# Fitting a two-helix minibinder to a CBS domain protein

The target is a CBS domain-containing protein from Candidatus Cloacimonadota, and the sequence used here may be a single domain of it. The site is a largely helical surface, with nonpolar side chains bordered by polar and charged ones.

Target sequence: MTEEFLANAKVKDISKLIDADPAIITPKTSIRKALEKIIVDTRSRHAYIVDENNVLIGSIRMNNVIQYLFPTFSLMQDKETFKIGSFMEYTTAMNAVEIMNPRPVFVYEDSLISEMVTLMMRETTNEMPVVDKQKHVIGEVNVLNVIAYYLKHTE

Starting binder, 68 residues: ELEEIDRRMDELIQKMMRAFFPLYELSAEEEEENGEENREIIKRIREELRRLLREYKELEALRRALAQ

All structures and outcomes here are model predictions, not experimental findings. Each design is made from, and compared with, the best so far, called the parent. Mutated residues belong to the binder, and the residues they touch belong to the target.

## The first helix and its nonpolar face

Problem 1. Ile13 rests against Asn126 and Leu144. What does Ile13→Val do?

Solution. Predicted binding is essentially unchanged, and the parent stays. The shorter valine keeps Leu144 but loses Asn126, while the binder's Tyr56 gains a hydrogen bond to target Arg43. Isoleucine's extra carbon seems dispensable.

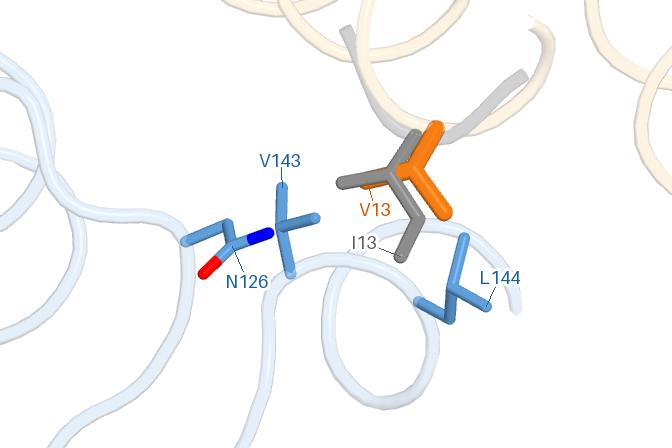
Ile13→Val beside target Asn126, Val143 and Leu144, with the old side chain gray, the new one orange and target residues blue. These views use one predicted model apiece and draw its polar contacts as dashes; the description keeps to bonds found in a majority of the models.

Problem 2. Met17 touches Asn126 and Val143, and Tyr24 lies against Leu6, Ser114 and Val117. How does a design combining Ile13→Val, Met17→Leu and Tyr24→Leu fare?

Solution. It is expected to be a much weaker binder and is dropped. The binder shifts on the target: Val13 retains isoleucine's partners, Leu17 meets Met120, Met121 and Val143, and Leu24 loses Val117. Shrinking several side chains together may unsettle the fit, but no single mutation can be blamed.

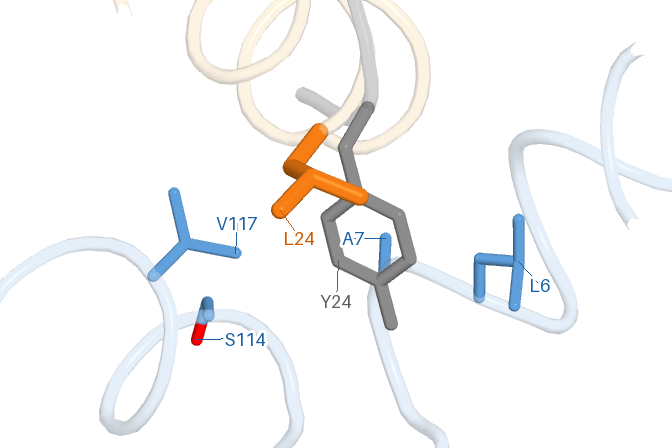
Tyr24→Leu near target Leu6, Ser114 and Val117, with the old binder laid onto the new pose.

Problem 3. Phe20 contacts Val146, Ile147 and Tyr150, while Phe21 contacts Val117, Met120, Met121 and Val143. What follows from Phe20→Trp with Phe21→Met?

Solution. Predicted binding is sharply reduced, and the model cannot place the binder reliably. Both replacements are hydrophobic, which suggests that shape matters here too, though their effects are not separated.

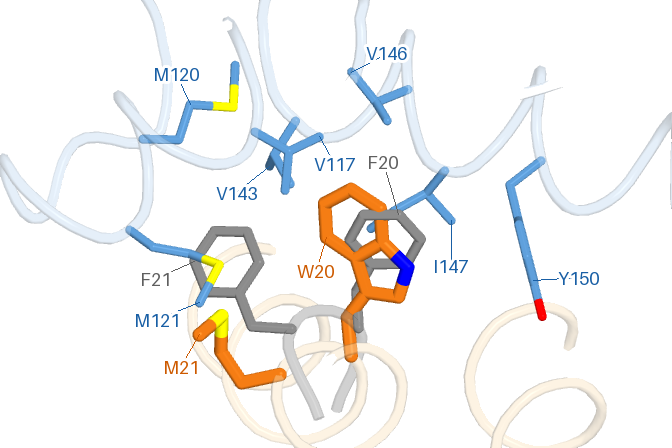
Phe20→Trp and Phe21→Met laid onto the parent's pose, near target Val117, Met121, Val146 and Tyr150.

Problem 4. Phe21 sits in that same nonpolar patch, and Leu53 on the second helix touches Ala148. What about Phe21→His plus Leu53→Arg?

Solution. This design is predicted to bind far more weakly, with no dependable placement. Both mutations bring polar groups to nonpolar surfaces, where shedding water is costly. Either or both could be responsible.

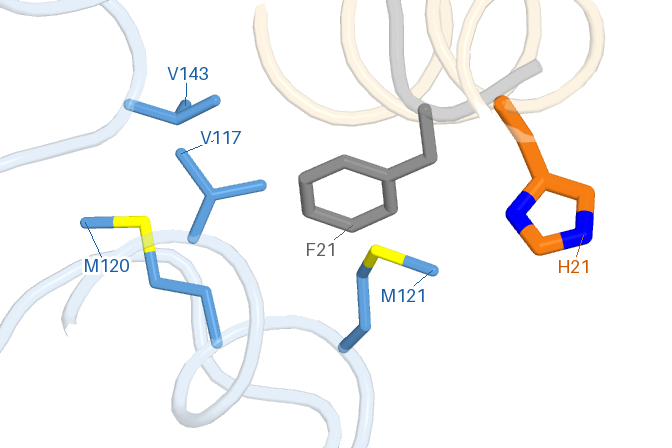
Phe21→His laid onto the parent's pose, among target Val117, Met120, Met121 and Val143.

Problem 5. Met17 touches Asn126 and Val143, Pro22 has no lasting partner, and Ser27 hydrogen-bonds to Tyr150. What is the effect of Met17→Leu, Pro22→Arg and Ser27→Ile?

Solution. Predicted binding is improved, and all three mutations pass into the new parent. Leu17 nestles against Met120, Met121 and Val143, Ile27 meets Glu3, and Arg22 stays clear of the target. The binder's Tyr24 also gains a hydrogen bond to the backbone of target Leu6. Removing a proline may regularize the helix, and leucine may suit the methionine patch, but the credit cannot be divided.

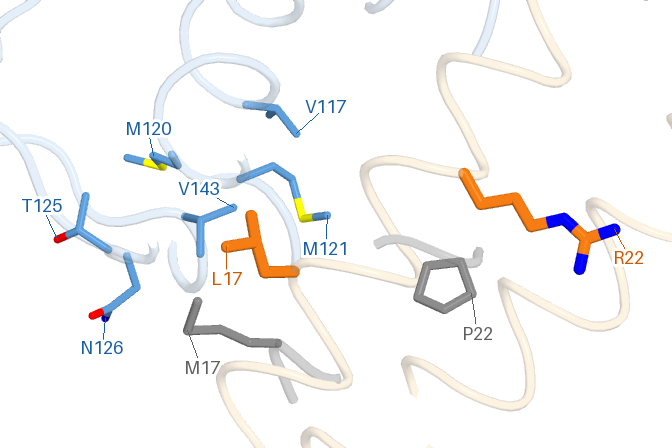
Met17→Leu and Pro22→Arg, with target Met120, Met121, Asn126 and Val143.

Problem 6. Phe20 now touches Val117, Val146, Ile147 and Tyr150. What does Phe20→Trp do alone?

Solution. It is predicted to diminish binding greatly, and the docking becomes uncertain. The double ring is probably too large for the space between these residues, which could also account for design 3.

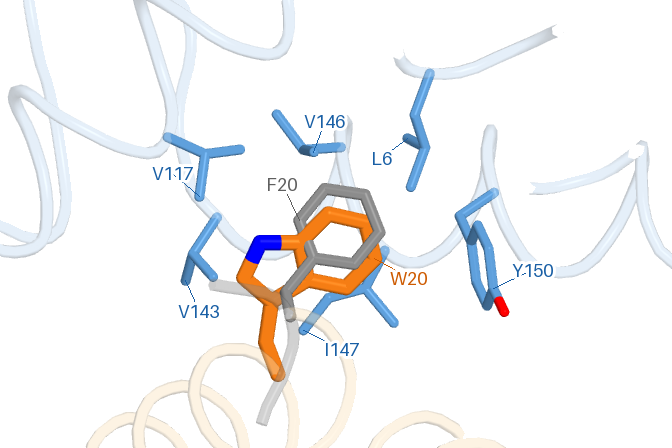
Phe20→Trp near target Val117, Val146, Ile147 and Tyr150.

Problem 7. Leu17 lies against Met120, Met121 and Val143. How does its isomer compare, in Leu17→Ile?

Solution. The design is expected to be a weaker binder, so leucine stays. Ile17 keeps Met121 and Val143 but trades Met120 for Asn126. Branching next to the backbone probably directs it away from the methionine, and also suits a helix less well.

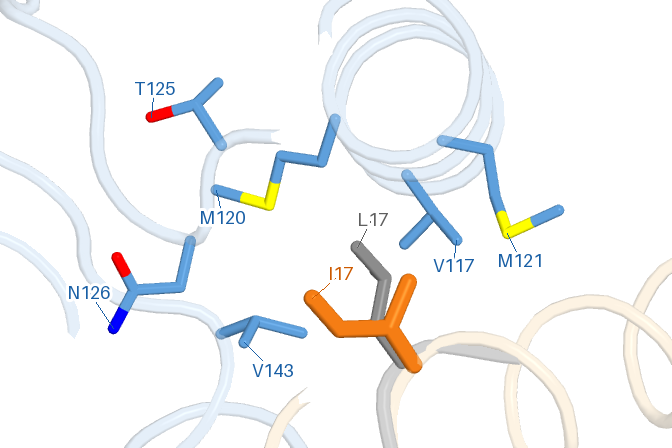
Leu17→Ile beside target Met120, Met121, Asn126 and Val143.

## Around the target's N-terminal helix and Tyr150

Problem 8. Arg46 forms a salt bridge with Glu3 and leans on Tyr150. What happens with Arg46→Met?

Solution. Predicted binding is greatly reduced, and no trustworthy complex emerges. Methionine offers a long, flexible chain but no charge, so losing the pairing with Glu3 is a likely cause.

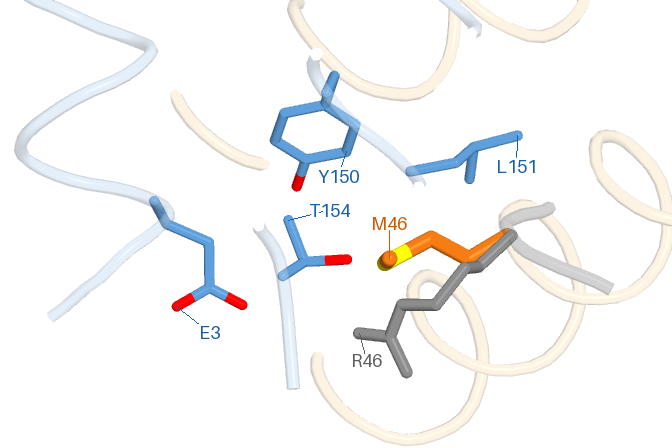
Arg46→Met near target Glu3, Tyr150, Leu151 and Thr154.

Problem 9. Tyr24 hydrogen-bonds to the Leu6 backbone and touches Leu6, Ile113, Ser114 and Val117. How does Tyr24→Trp fare?

Solution. It is predicted to bind much more weakly. Trp24 reaches Ala7 but loses Val117 and the hydrogen bond, and the binder's Leu49 parts from target Tyr150. The bulkier ring may disturb the seating of both helices.

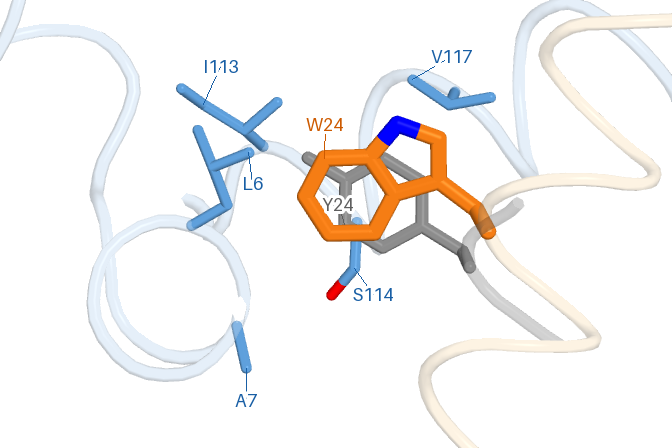
Tyr24→Trp among target Leu6, Ala7, Ile113, Ser114 and Val117.

Problem 10. Ile13 touches Asn126 and Leu144, and Tyr24 spans Leu6, Ile113, Ser114 and Val117. What do Ile13→Phe and Tyr24→Met do together?

Solution. The pair is predicted to diminish binding and is not kept. Phe13 adds Val143, but Met24 retains only Leu6 and Ser114, without the hydrogen bond. Binder Leu49 again loses target Tyr150. Thinner packing at position 24 is a plausible cause, though crowding at 13 cannot be excluded.

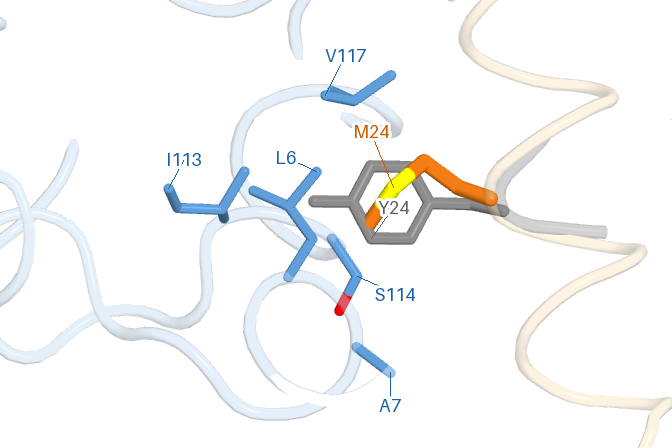
Tyr24→Met near target Leu6, Ile113, Ser114 and Val117.

Problem 11. Phe20 sits among Val117, Val146, Ile147 and Tyr150. What is the result of Phe20→Tyr?

Solution. The design is expected to be a far weaker binder, and its position on the target is unresolved. The only addition is a hydroxyl, which probably finds neither room nor a polar partner. Like tryptophan, tyrosine is larger and more polar than phenylalanine.

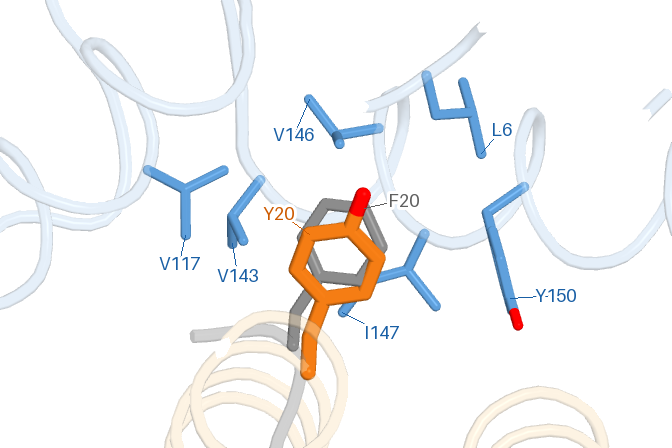
Phe20→Tyr near target Val117, Val146, Ile147 and Tyr150.

## Both helices along the Leu144 to Leu151 surface

Problem 12. Leu53 contacts Ala148 and Leu151. What does Leu53→Tyr do?

Solution. It is predicted to boost binding, and this design becomes the parent. Tyr53 keeps both partners and extends to Leu144. The small Ala148 probably leaves room for a flat ring to cover more nonpolar surface.

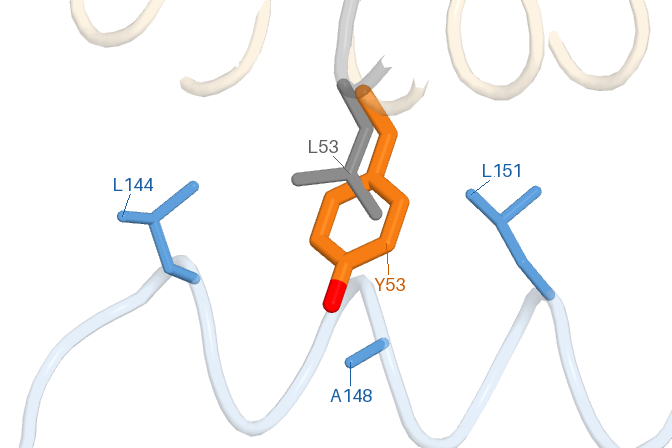
Leu53→Tyr beside target Leu144, Ala148 and Leu151.

Problem 13. Tyr56 rests on Leu144. What comes of Tyr56→Pro?

Solution. Predicted binding is severely reduced. Pro56 still touches Leu144, and new contacts even appear elsewhere, including a salt bridge from binder Asp6 to target Arg45. The contacts do not explain the loss. Proline lacks the backbone NH that a helix needs, so it may distort the second helix.

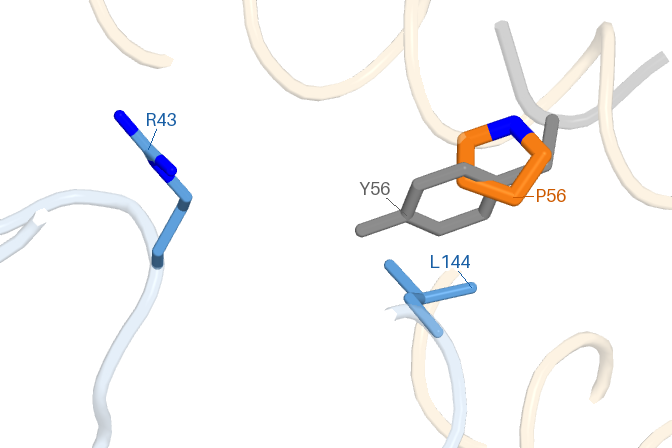
Tyr56→Pro near target Arg43 and Leu144.

Problem 14. Phe20 touches Val117, Val146, Ile147 and Tyr150, while the binder's Lys43 has no consistent partner. How do Phe20→Leu and Lys43→Ala perform?

Solution. The design is predicted to bind more tightly and becomes the parent. Leu20 touches just Val117 and Val146, and Ala43 remains off the interface. Elsewhere, binder Leu23, Glu30 and Tyr53 gain target Leu6, Met1 and Ile147, respectively. A smaller residue at 20 may let the helices settle closer, consistent with the tryptophan and tyrosine results. Helix-favoring alanine may also contribute.

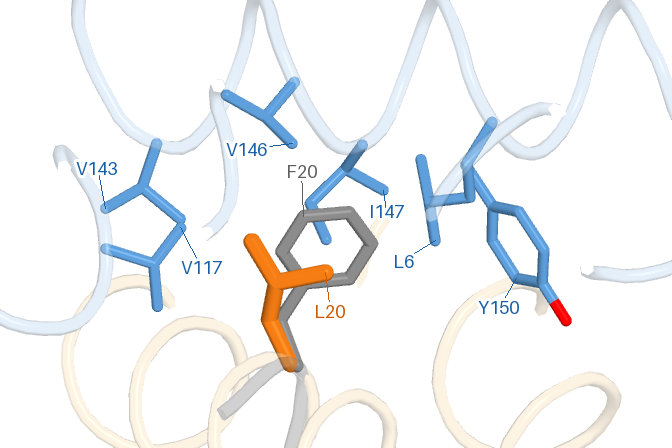
Phe20→Leu among target Val117, Val146, Ile147 and Tyr150.

## The center and edges of the interface

Problem 15. Ile13 touches Asn126 and Leu144, and Phe21 touches Val117, Thr118 and Met121. Tyr24 contacts Leu6, Ile113, Ser114 and Val117 and bonds to the Leu6 backbone. What do Ile13→Thr, Phe21→Tyr and Tyr24→Leu do?

Solution. Predicted binding is about the same, so the parent is retained. Thr13 and Tyr21 keep their predecessors' partners. Leu24 gives up Ile113 and the hydrogen bond but holds Val117, which it loses in design 2. Binder Gln14 gains a hydrogen bond to target Asn126, perhaps compensating. Tyrosine at 24 thus appears replaceable in this setting.

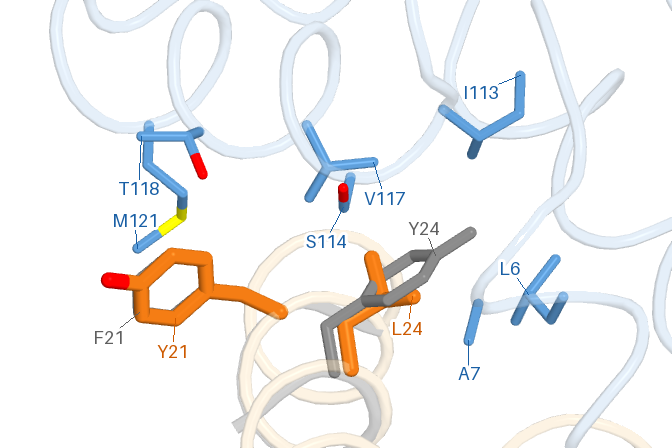
Tyr24→Leu and Phe21→Tyr near target Leu6, Ser114, Val117, Thr118 and Met121.

Problem 16. Leu62 makes no lasting contact with the target. What does Leu62→Arg do?

Solution. Predicted binding is effectively unchanged, and the mutation is not carried forward. Arg62 finds no partner either, so the added charge probably just faces water.

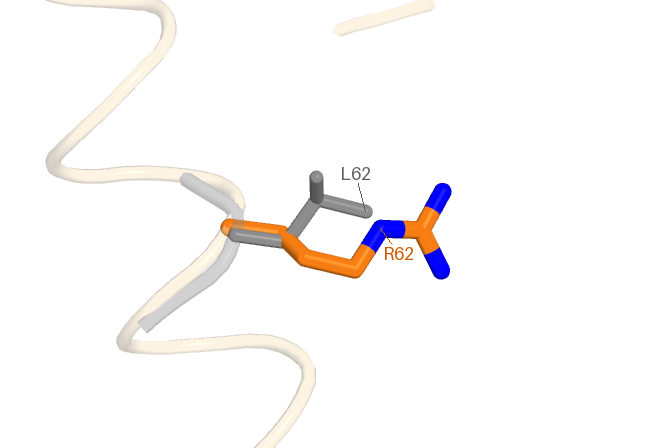
Leu62→Arg, with no target residue close enough to be drawn.

Problem 17. Met16 touches Leu144 and Ile147, Ile27 touches Glu3, and Tyr53 covers Leu144, Ile147, Ala148 and Leu151. What follows from Met16→Arg, Ile27→Pro and Tyr53→Ser?

Solution. The design is predicted to bind far more weakly, and the model settles on no credible arrangement. It brings a charge to a nonpolar patch, puts proline in a helix and removes a broad ring. Any of these could be damaging.

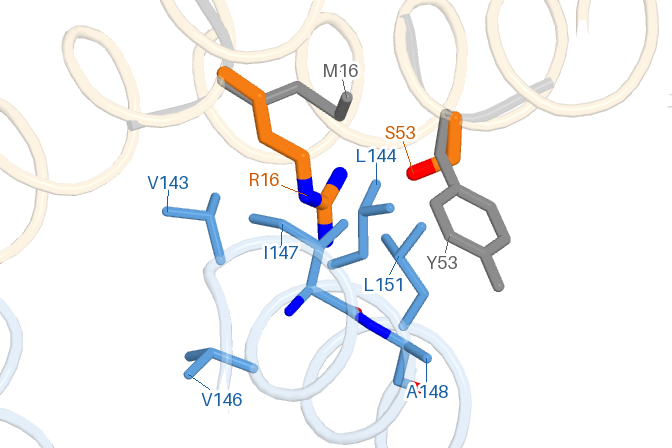
Tyr53→Ser and Met16→Arg laid onto the parent's pose, near target Leu144, Ile147, Ala148 and Leu151.

## What this target wants from a binder

The best overall is design 14, which carries Met17→Leu, Phe20→Leu, Pro22→Arg, Ser27→Ile, Lys43→Ala and Leu53→Tyr. It is expected to be a much stronger binder than the starting design, and its interface is modelled with confidence.

Final sequence: ELEEIDRRMDELIQKMLRALFRLYELIAEEEEENGEENREIIARIREELRRLYREYKELEALRRALAQ

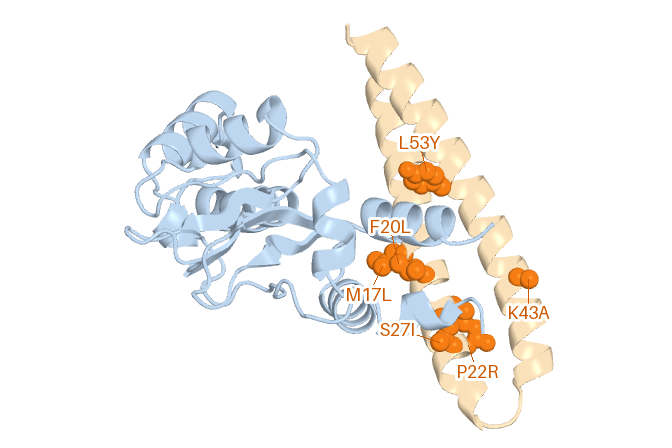
The whole final complex, with the target pale blue, the binder pale orange and side chains that differ from the start as orange spheres.

On the binder's first helix, the predictions favor a nonpolar face of well-matched shapes. Position 17 prefers leucine to isoleucine against target Met120, Met121 and Val143. Position 20 appears to need a compact hydrophobic residue against Val117 and Val146. An aromatic ring at 21 suits Val117 and Met121. Tyrosine at 24 fits between Leu6 and Val117, although leucine is tolerated in one combination.

On the second helix, they favor arginine at 46 to pair with target Glu3, and tyrosine at 53 to cover Leu144, Ile147, Ala148 and Leu151. Binder position 13 seems to accept smaller residues, and 62 accepts a charge.

The predictions argue against tryptophan or tyrosine at 20, tryptophan at 24, methionine at 46 and proline at 56. Less certainly, since these appear only in combinations, they discourage histidine at 21, arginine at 16 or 53, serine at 53 and proline at 27.